# Fitting a minibinder to palmitoyl-protein thioesterase 2

A loop proline, flanked by a phenylalanine and a lysine, marks this site on palmitoyl-protein thioesterase 2 from Clupeocephala. Facing it is a 73-residue minibinder. All structures and effects on binding described here are computed, not measured.

Target sequence: MRRCCCTRSLSQRNCGQTRLLWTLLGSCFLSTVFGYKPVVVVHGLFDSSADFTDLNQFINQSHPGTNVSVIDLFDRSASLLPLWKQVEGFKEAIYPIMQNSADGVNLICYSQGGLICRGILSVLPDHNVHSFISLSSPQAGQYGDTDYLKYLFPKFVKSNIYRVCYTSLGQRISICNYWNDPHHREMYVNSSDYLALLNNERPHPNSTVWKENFLRIKKLVLIGGPDDGVIMPWQSSHFGFYDDNETVVEMKYQDVSAAHSPFPDPEFPLLHGQAGNVIVFCFVFFKEWINKQNTVITVMAVNSAKTPS

Starting binder: MEEEVEEFLDALREVYGPDFEVKELSPNHAVLVIYGDDKTYERHLFWDDDDDDDDILIEIRIYDLNGNLIRRF

Backbone model:
Amino acid sequence: MRRCCCTRSLSQRNCGQTRLLWTLLGSCFLSTVFGYKPVVVVHGLFDSSADFTDLNQFINQSHPGTNVSVIDLFDRSASLLPLWKQVEGFKEAIYPIMQNSADGVNLICYSQGGLICRGILSVLPDHNVHSFISLSSPQAGQYGDTDYLKYLFPKFVKSNIYRVCYTSLGQRISICNYWNDPHHREMYVNSSDYLALLNNERPHPNSTVWKENFLRIKKLVLIGGPDDGVIMPWQSSHFGFYDDNETVVEMKYQDVSAAHSPFPDPEFPLLHGQAGNVIVFCFVFFKEWINKQNTVITVMAVNSAKTPS
Amino acid sequence: MEEEVEEFLDALREVYGPDFEVKELSPNHAVLVIYGDDKTYERHLFWDDDDDDDDILIEIRIYDLNGNLIRRF
Repeated sequence: MRRCCCTRSLSQRNCGQTRLLWTLLGSCFLSTVFGYKPVVVVHGLFDSSADFTDLNQFINQSHPGTNVSVIDLFDRSASLLPLWKQVEGFKEAIYPIMQNSADGVNLICYSQGGLICRGILSVLPDHNVHSFISLSSPQAGQYGDTDYLKYLFPKFVKSNIYRVCYTSLGQRISICNYWNDPHHREMYVNSSDYLALLNNERPHPNSTVWKENFLRIKKLVLIGGPDDGVIMPWQSSHFGFYDDNETVVEMKYQDVSAAHSPFPDPEFPLLHGQAGNVIVFCFVFFKEWINKQNTVITVMAVNSAKTPS
Repeated sequence: MEEEVEEFLDALREVYGPDFEVKELSPNHAVLVIYGDDKTYERHLFWDDDDDDDDILIEIRIYDLNGNLIRRF
């Protein structure tokens, strides 16, 4: 339809009734002034950017005019490359988007992509990510069935995968970077080239800087649920994991030592509280997209508070 | 043979026993086969022999029992 008459027609009735004109002008100005932050999407294991068409459509239906970039790197079998390699490549693609968005960006990171995004946020001291949304990501690790694990290890028994993953070459396979066998925890801690380092389970010279950089985000959104069926235990999406008996210990009941948490405070609140404008966007989006499932959503406000250690 | 490669191959032999075979091993390429009940899983690994930091690229090919390619990624 016609051009908006915003600039010259405030005192004139060129486009219809005065009440309708004021409504259109208000919507036009508010939309222009308060547009939505760009969204960057990082896919999971064996995925590609094409697998996120529905998510992109949902974002644009809910928040029209949002720039959505689904990063087209490390798709399919290339997602088996070591996670630090993928972090470097995704970082190179995402950093220009951050630099071109003075008001910041939001990250939506799915499954293995959620671990990649933690790496990106840890190694970029000047990132401008406002909200990091971790969608069904194995943040505390994986011990169980993954659909694509069966292509790499057909007929596998989960109790045997540690034999392959906790070798030098095994660690060059992305899944093995976050395989966390609760019955071989010492081998996991000593062998993992990615998750054990990023979760501060093994000492590393960069652990403090990684934590400081990650905590520059303003919001952390953790999404998962018992109907997931891929991430095992599903509570890994919320930093929960198995003990020696394969009983899930949730993050809030775990040892509160700073060495076992990527967060600055062991009692860092798992807030289901009120959200800012960006978190409201995330809640509306995920409620409409995943509302049909038993979904657990945790929202955390992150301040640049000093590290206790 | 490099210690790291042998460590990895020994781990696969321990997990799969007779269902595992090294079909090819060269300085820059390997074909590792796992025999499933109704499918054969070939893993083709590629690397650059003259760069220790080089990535190992993995391609997976799945065949039926008649040798027909079912899936590749």

The proline is target P154, surrounded by binder Y16, I34 and Y41. The binder's first helix lies along target R163, V164 and L169, while its fourth and fifth strands meet target F46, S77, L80 and Y151. Each variant is built on and compared with the working design, meaning the best one so far.

## The helix and the neighbouring strands

What happens when the binder takes F8Y in its helix, R43H in strand 3 and D52E in a loop? The modelled interface improves, and this variant becomes the working design. Y8 keeps the old ring's contacts with target V164, L169 and G170, though not I173. H43 preserves a hydrogen bond to the backbone of target L152 and adds packing against F153, while E52 has no lasting contact. Histidine's compact ring may suit this aromatic loop, but its contribution is not isolated.

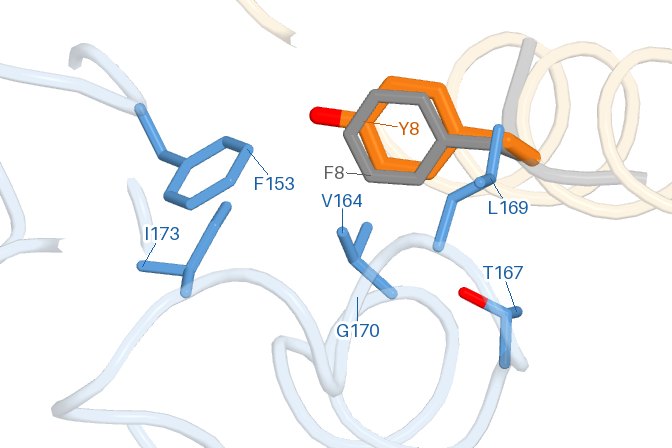
F8Y, with the old side chain in gray, the new one in orange, and target residues including V164, L169 and I173 in blue. In every panel, a dashed line is a polar contact in that particular model; some don't hold up in repeat predictions, and the text doesn't count them.

Does I62A, in strand 4, make a difference? Predicted binding stays about the same, and I62 is retained. The isoleucine only grazes target Y151 and alanine makes no stable contact, so there is probably little packing to lose.

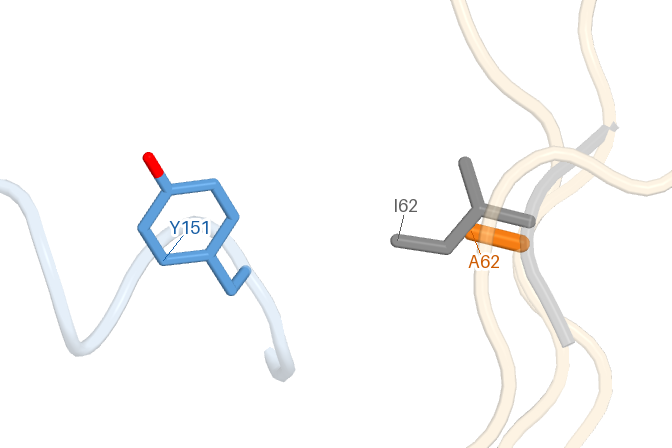
I62A beside target Y151.

How do the helix substitutions E7V and Y16L fare with Y41I in strand 3? Together they are predicted to weaken binding and are dropped. V7 still meets target T167 but cannot make glutamate's hydrogen bond to the S168 backbone. L16 shifts from target F153 and P154 to K155 and F156, losing tyrosine's hydrogen bond to the P154 backbone. I41 stays against the proline. The new nonpolar contacts may not make up for the lost bonds.

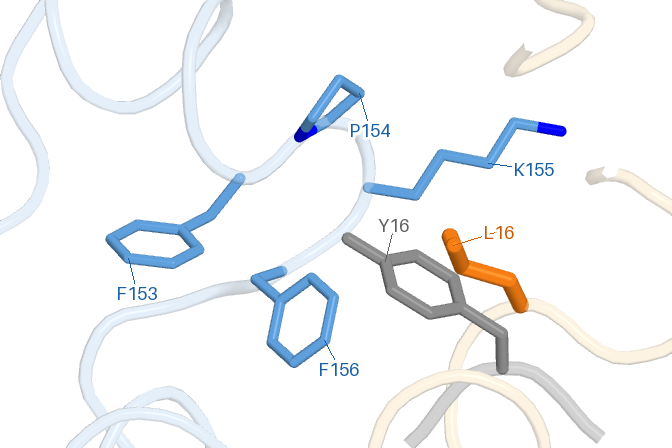
Y16L beside target F153, P154, K155 and F156.

What about reverting with Y8F, alongside Y41N and the strand 5 substitution F73Y? This variant is expected to be a far weaker binder, so the working design stands. F8 touches the same residues as Y8, but the small, polar N41 leaves target P154. Y73 loses target L152 and gains a backbone hydrogen bond to S77. Elsewhere, the salt bridge from binder D37 to target K155 disappears. Reduced cover over the proline loop is one plausible cause.

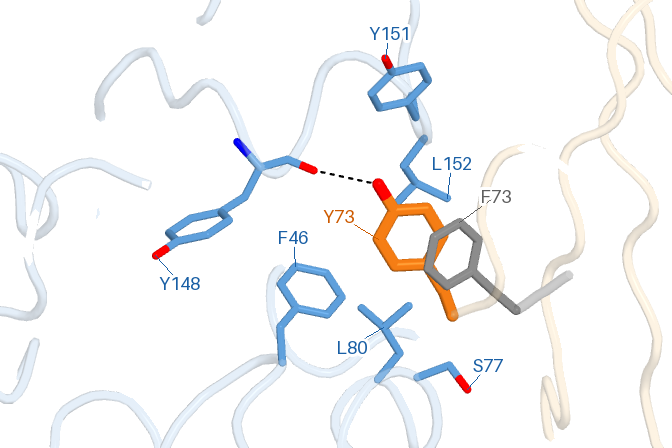
F73Y among target F46, S77, L80, Y148, Y151 and L152.

What follows from Y8R and Y16L in the helix, plus I60A in strand 4? By the model, the variant is far less likely to bind, and it is set aside. In the working design, Y8 rests on target V164, L169 and G170, Y16 on F153 and P154, and I60 on L152. The variant cannot be placed reliably, so its contacts are unknown. Bringing charge to a nonpolar patch while shrinking other side chains could account for the result.

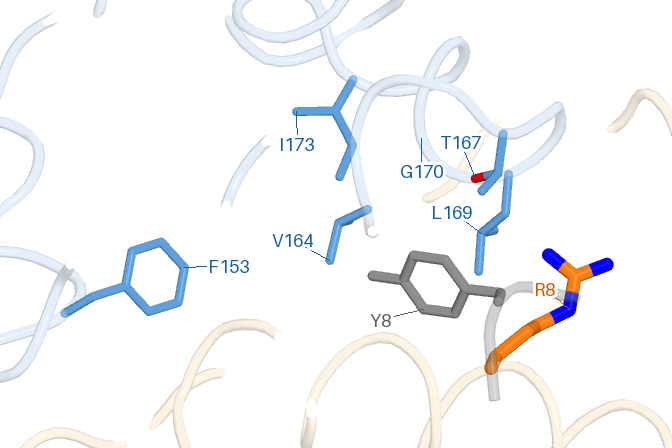
Y8R with nearby target residues, including V164, L169 and I173.

## The sheet and its loops

What does G36D do in the binder loop after strand 2? It leaves predicted binding essentially unchanged, so glycine stays. G36 only skims target P154 and K155, whereas aspartate packs against both and forms a salt bridge with the lysine. The cost of taking charged groups out of water may offset that attraction.

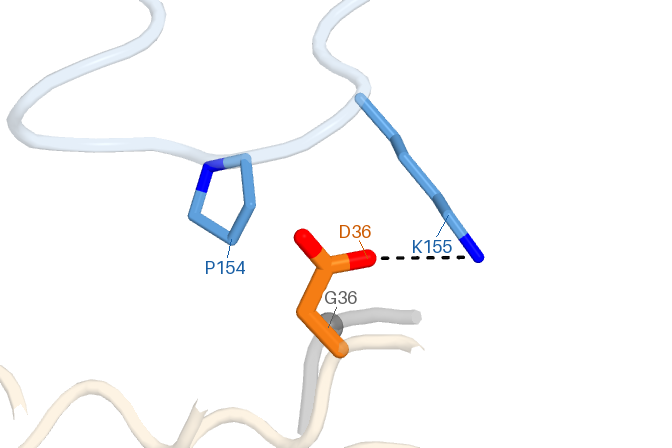
G36D next to target P154 and K155.

How does the design respond to L45Y in strand 3? The variant outperforms the working design in silico and replaces it. Leucine lightly brushes target L169, and tyrosine has no persistent target contact, so direct contacts do not explain the gain. Elsewhere, binder Y8 reaches target I173 and binder A11 reaches target R163. Binder H43 leaves target F153 and moves its hydrogen bond from the backbone of L152 to that of Y151. The larger ring may act indirectly, adjusting how the binder sits.

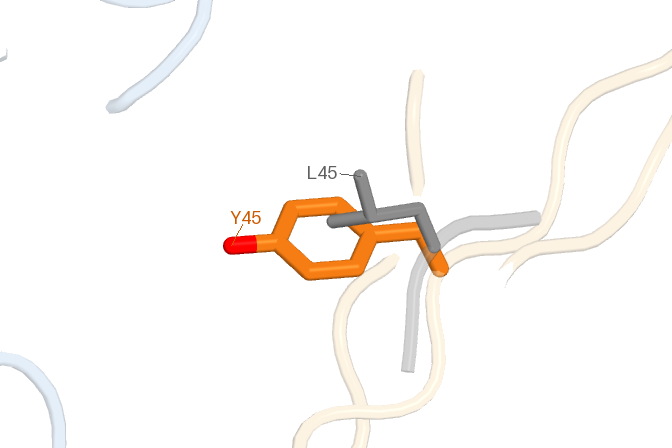
L45Y, with the old binder laid onto the new pose and no target residue near enough to draw.

What comes of pairing L57E in strand 4 with F73L in strand 5? The variant performs about equally in silico and is not adopted. Glutamate gives up most of leucine's packing against target L81. L73 keeps target F46 and Y151, loses R76 and gains a backbone hydrogen bond to S77. A loss and a gain may cancel, or both may be minor.

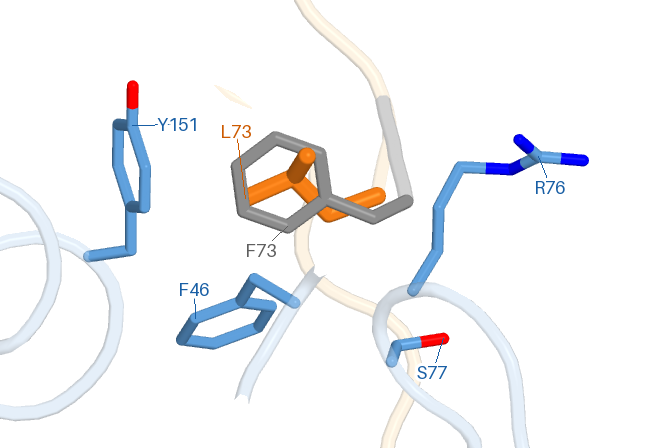
F73L among target F46, R76, S77 and Y151.

Where do I34R in strand 2 and I60F in strand 4 lead? The modelled interface deteriorates sharply, and neither is kept. R34 still lies against target P154. F60 retains target F46 but trades Y151 for L80 and L152, and the backbone hydrogen bond between binder I58 and target S77 is lost. The bulky ring may displace the strand, although the new positive charge near target K155 could also contribute.

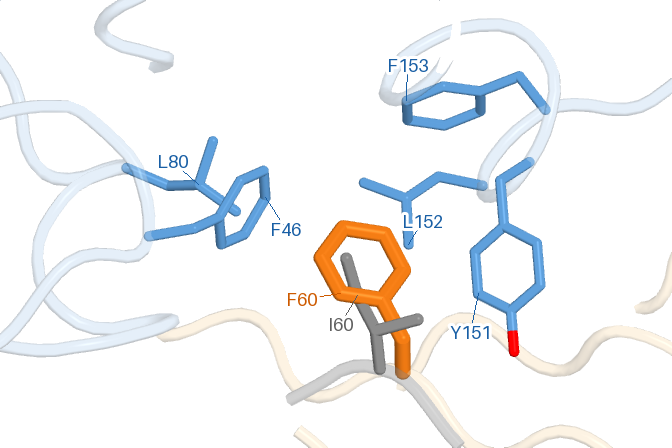
I60F among target F46, L80, Y151, L152 and F153.

What is the effect of Y41R in strand 3 with D53N in the following loop? The pair is predicted to weaken binding greatly and is discarded. R41 still touches target P154 and hydrogen-bonds to the Y151 backbone, while binder H43 loses its own bond there. Binder Y16 also leaves target F153. N53 gives up only a glancing contact with target R172, which suggests that the larger problem is arginine disturbing the arrangement around the proline.

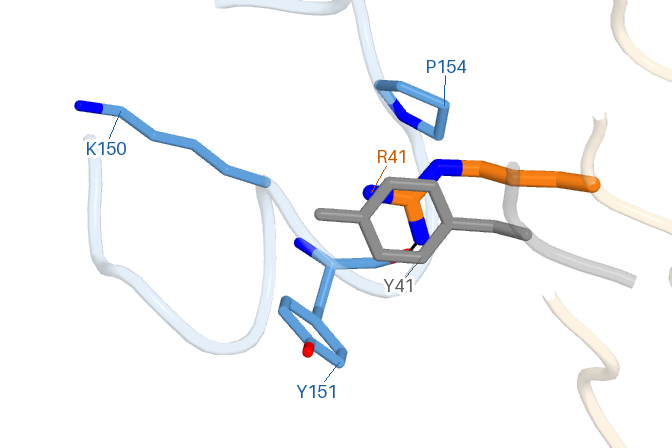
Y41R beside target K150, Y151 and P154.

How does I58V in strand 4 combine with F73Y? The result underperforms in silico, leaving the working design in place. Valine, a carbon shorter, keeps the backbone hydrogen bond to target S77 and the packing against L80, but no longer reaches I173. Y73 loses target R76 and adds a hydrogen bond to Y151. Either looser nonpolar packing or a poorly suited hydroxyl could be responsible.

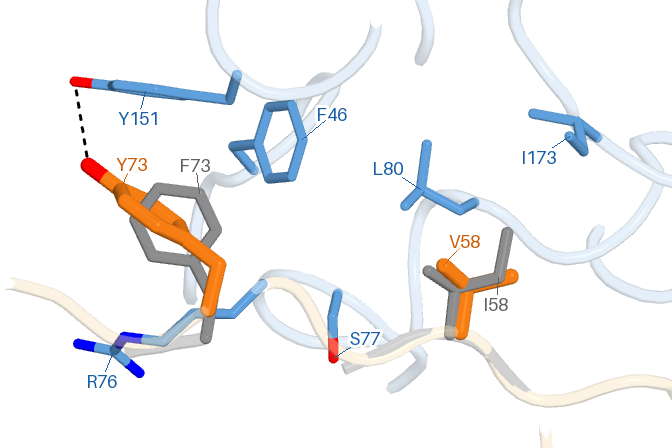
F73Y and I58V with target F46, R76, S77, L80, Y151 and I173.

And if F73L is paired with the loop substitution D54T? This variant is expected to be a stronger binder and becomes the working design. T54 keeps aspartate's backbone hydrogen bond to target R172. L73 again exchanges contact with target R76 for a backbone bond to S77, while staying against F46 and Y151. Leucine may let the strand end settle, but it brought no net gain alongside L57E, so the credit belongs to the pair.

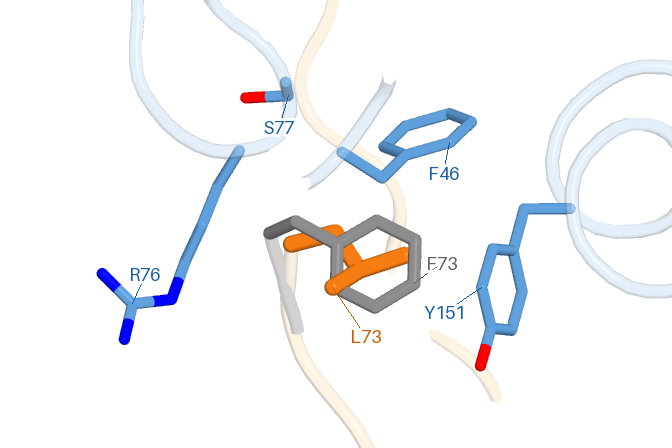
F73L with target F46, R76, S77 and Y151.

## The helix face and the proline loop

Do E7I in the helix and D53A in a loop change the picture? The modelled interface is about as good as before, and neither is carried forward. I7 stays against target T167 but loses the hydrogen bond to the S168 backbone, while A53, like aspartate, hardly reaches target R172. Binder E4 gains a hydrogen bond to target S168 and binder V5 meets target L169, which may compensate.

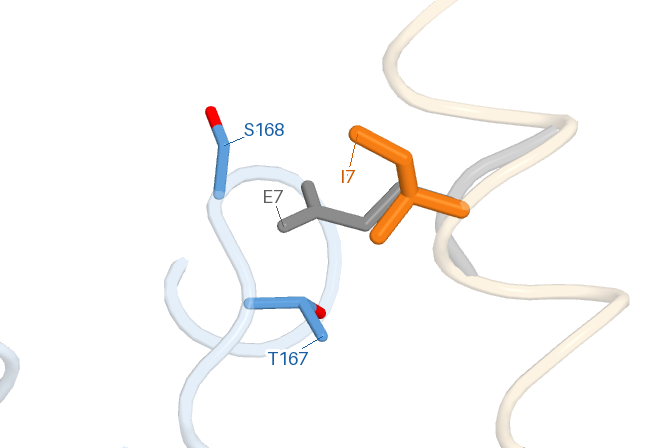
E7I beside target T167 and S168.

What results from H43F in strand 3 together with the reversion T54D? The model rates this variant less likely to bind, so H43 and T54 remain. Phenylalanine keeps target L152 and adds P154, but its ring cannot hydrogen-bond to the Y151 backbone. D54 loses the backbone bond to target R172, and binder E4 loses its salt bridge to the same arginine. These polar losses plausibly outweigh the added packing.

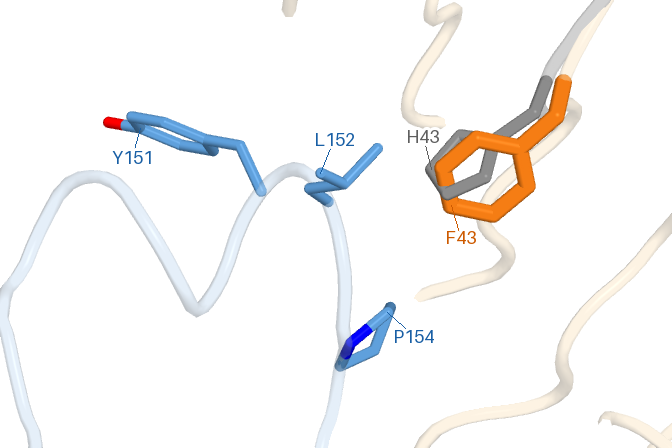
H43F beside target Y151, L152 and P154.

How does the helix take A11F with Y16I? The variant underperforms by a wide margin in silico and is not kept. F11 meets the same target residues as alanine, R163 and V164. I16 loses the packing against target F153 and P154 and the hydrogen bond to the proline's backbone, making only faint contact with K155. Binder E4 and E7 also lose their contacts in the target's T167–S168 stretch. Extra bulk may lift the helix just as its tyrosine anchor is removed.

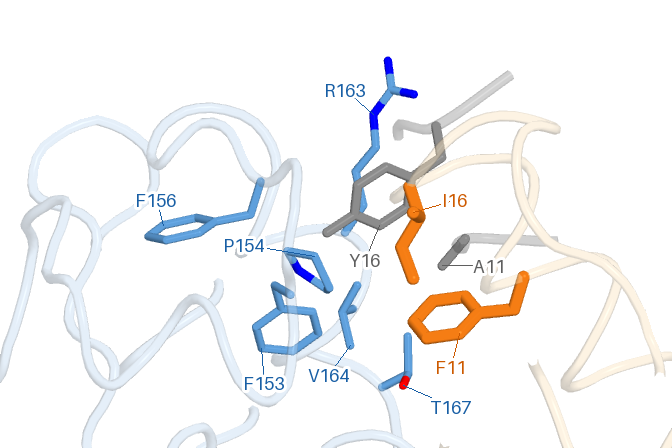
A11F and Y16I with target residues including F153, P154, R163 and V164.

## The whole interface

The best design overall carries F8Y, R43H, L45Y, D52E, D54T and F73L. It is expected to be a far stronger binder than the starting design, and its interface is predicted with confidence.

Final binder: MEEEVEEYLDALREVYGPDFEVKELSPNHAVLVIYGDDKTYEHHYFWDDDDEDTDILIEIRIYDLNGNLIRRL

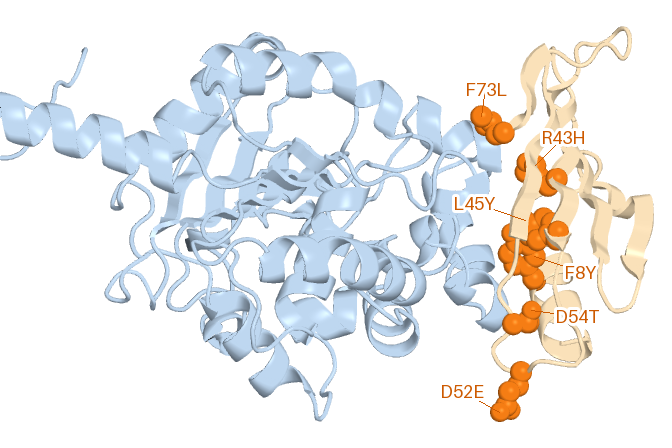
The final complex, with the target in pale blue, the binder in pale orange and the side chains that differ from the start as orange spheres.

Around target P154, the predictions favor tyrosines at binder positions 16 and 41, supported by I34. Y16 and H43 each combine ring packing with a hydrogen bond to the target's backbone. Every variant replacing Y16 or Y41 fares worse in the model, though always in the company of other substitutions.

Along target V164 and L169, they favor an aromatic ring at binder position 8 and a small side chain at 11. Toward target F46, L80, Y151 and I173, the preferred binder residues are aliphatic: I58, I60 and L73, with the backbones of 58 and 73 bonded to target S77. Binder Y45 appears to help indirectly, and T54 holds a backbone bond to target R172. Acidic binder residues pair with target K85, K155, R163 and R172, although another salt bridge to K155 brings no predicted gain.

Judging from combined substitutions, the predictions advise against arginine at binder positions 8, 34 and 41, large rings at 11 and 60, smaller side chains at 58 and 60, and tyrosine at 73. At 16 and 43, they disfavor purely nonpolar side chains that cannot hydrogen-bond to the target's backbone.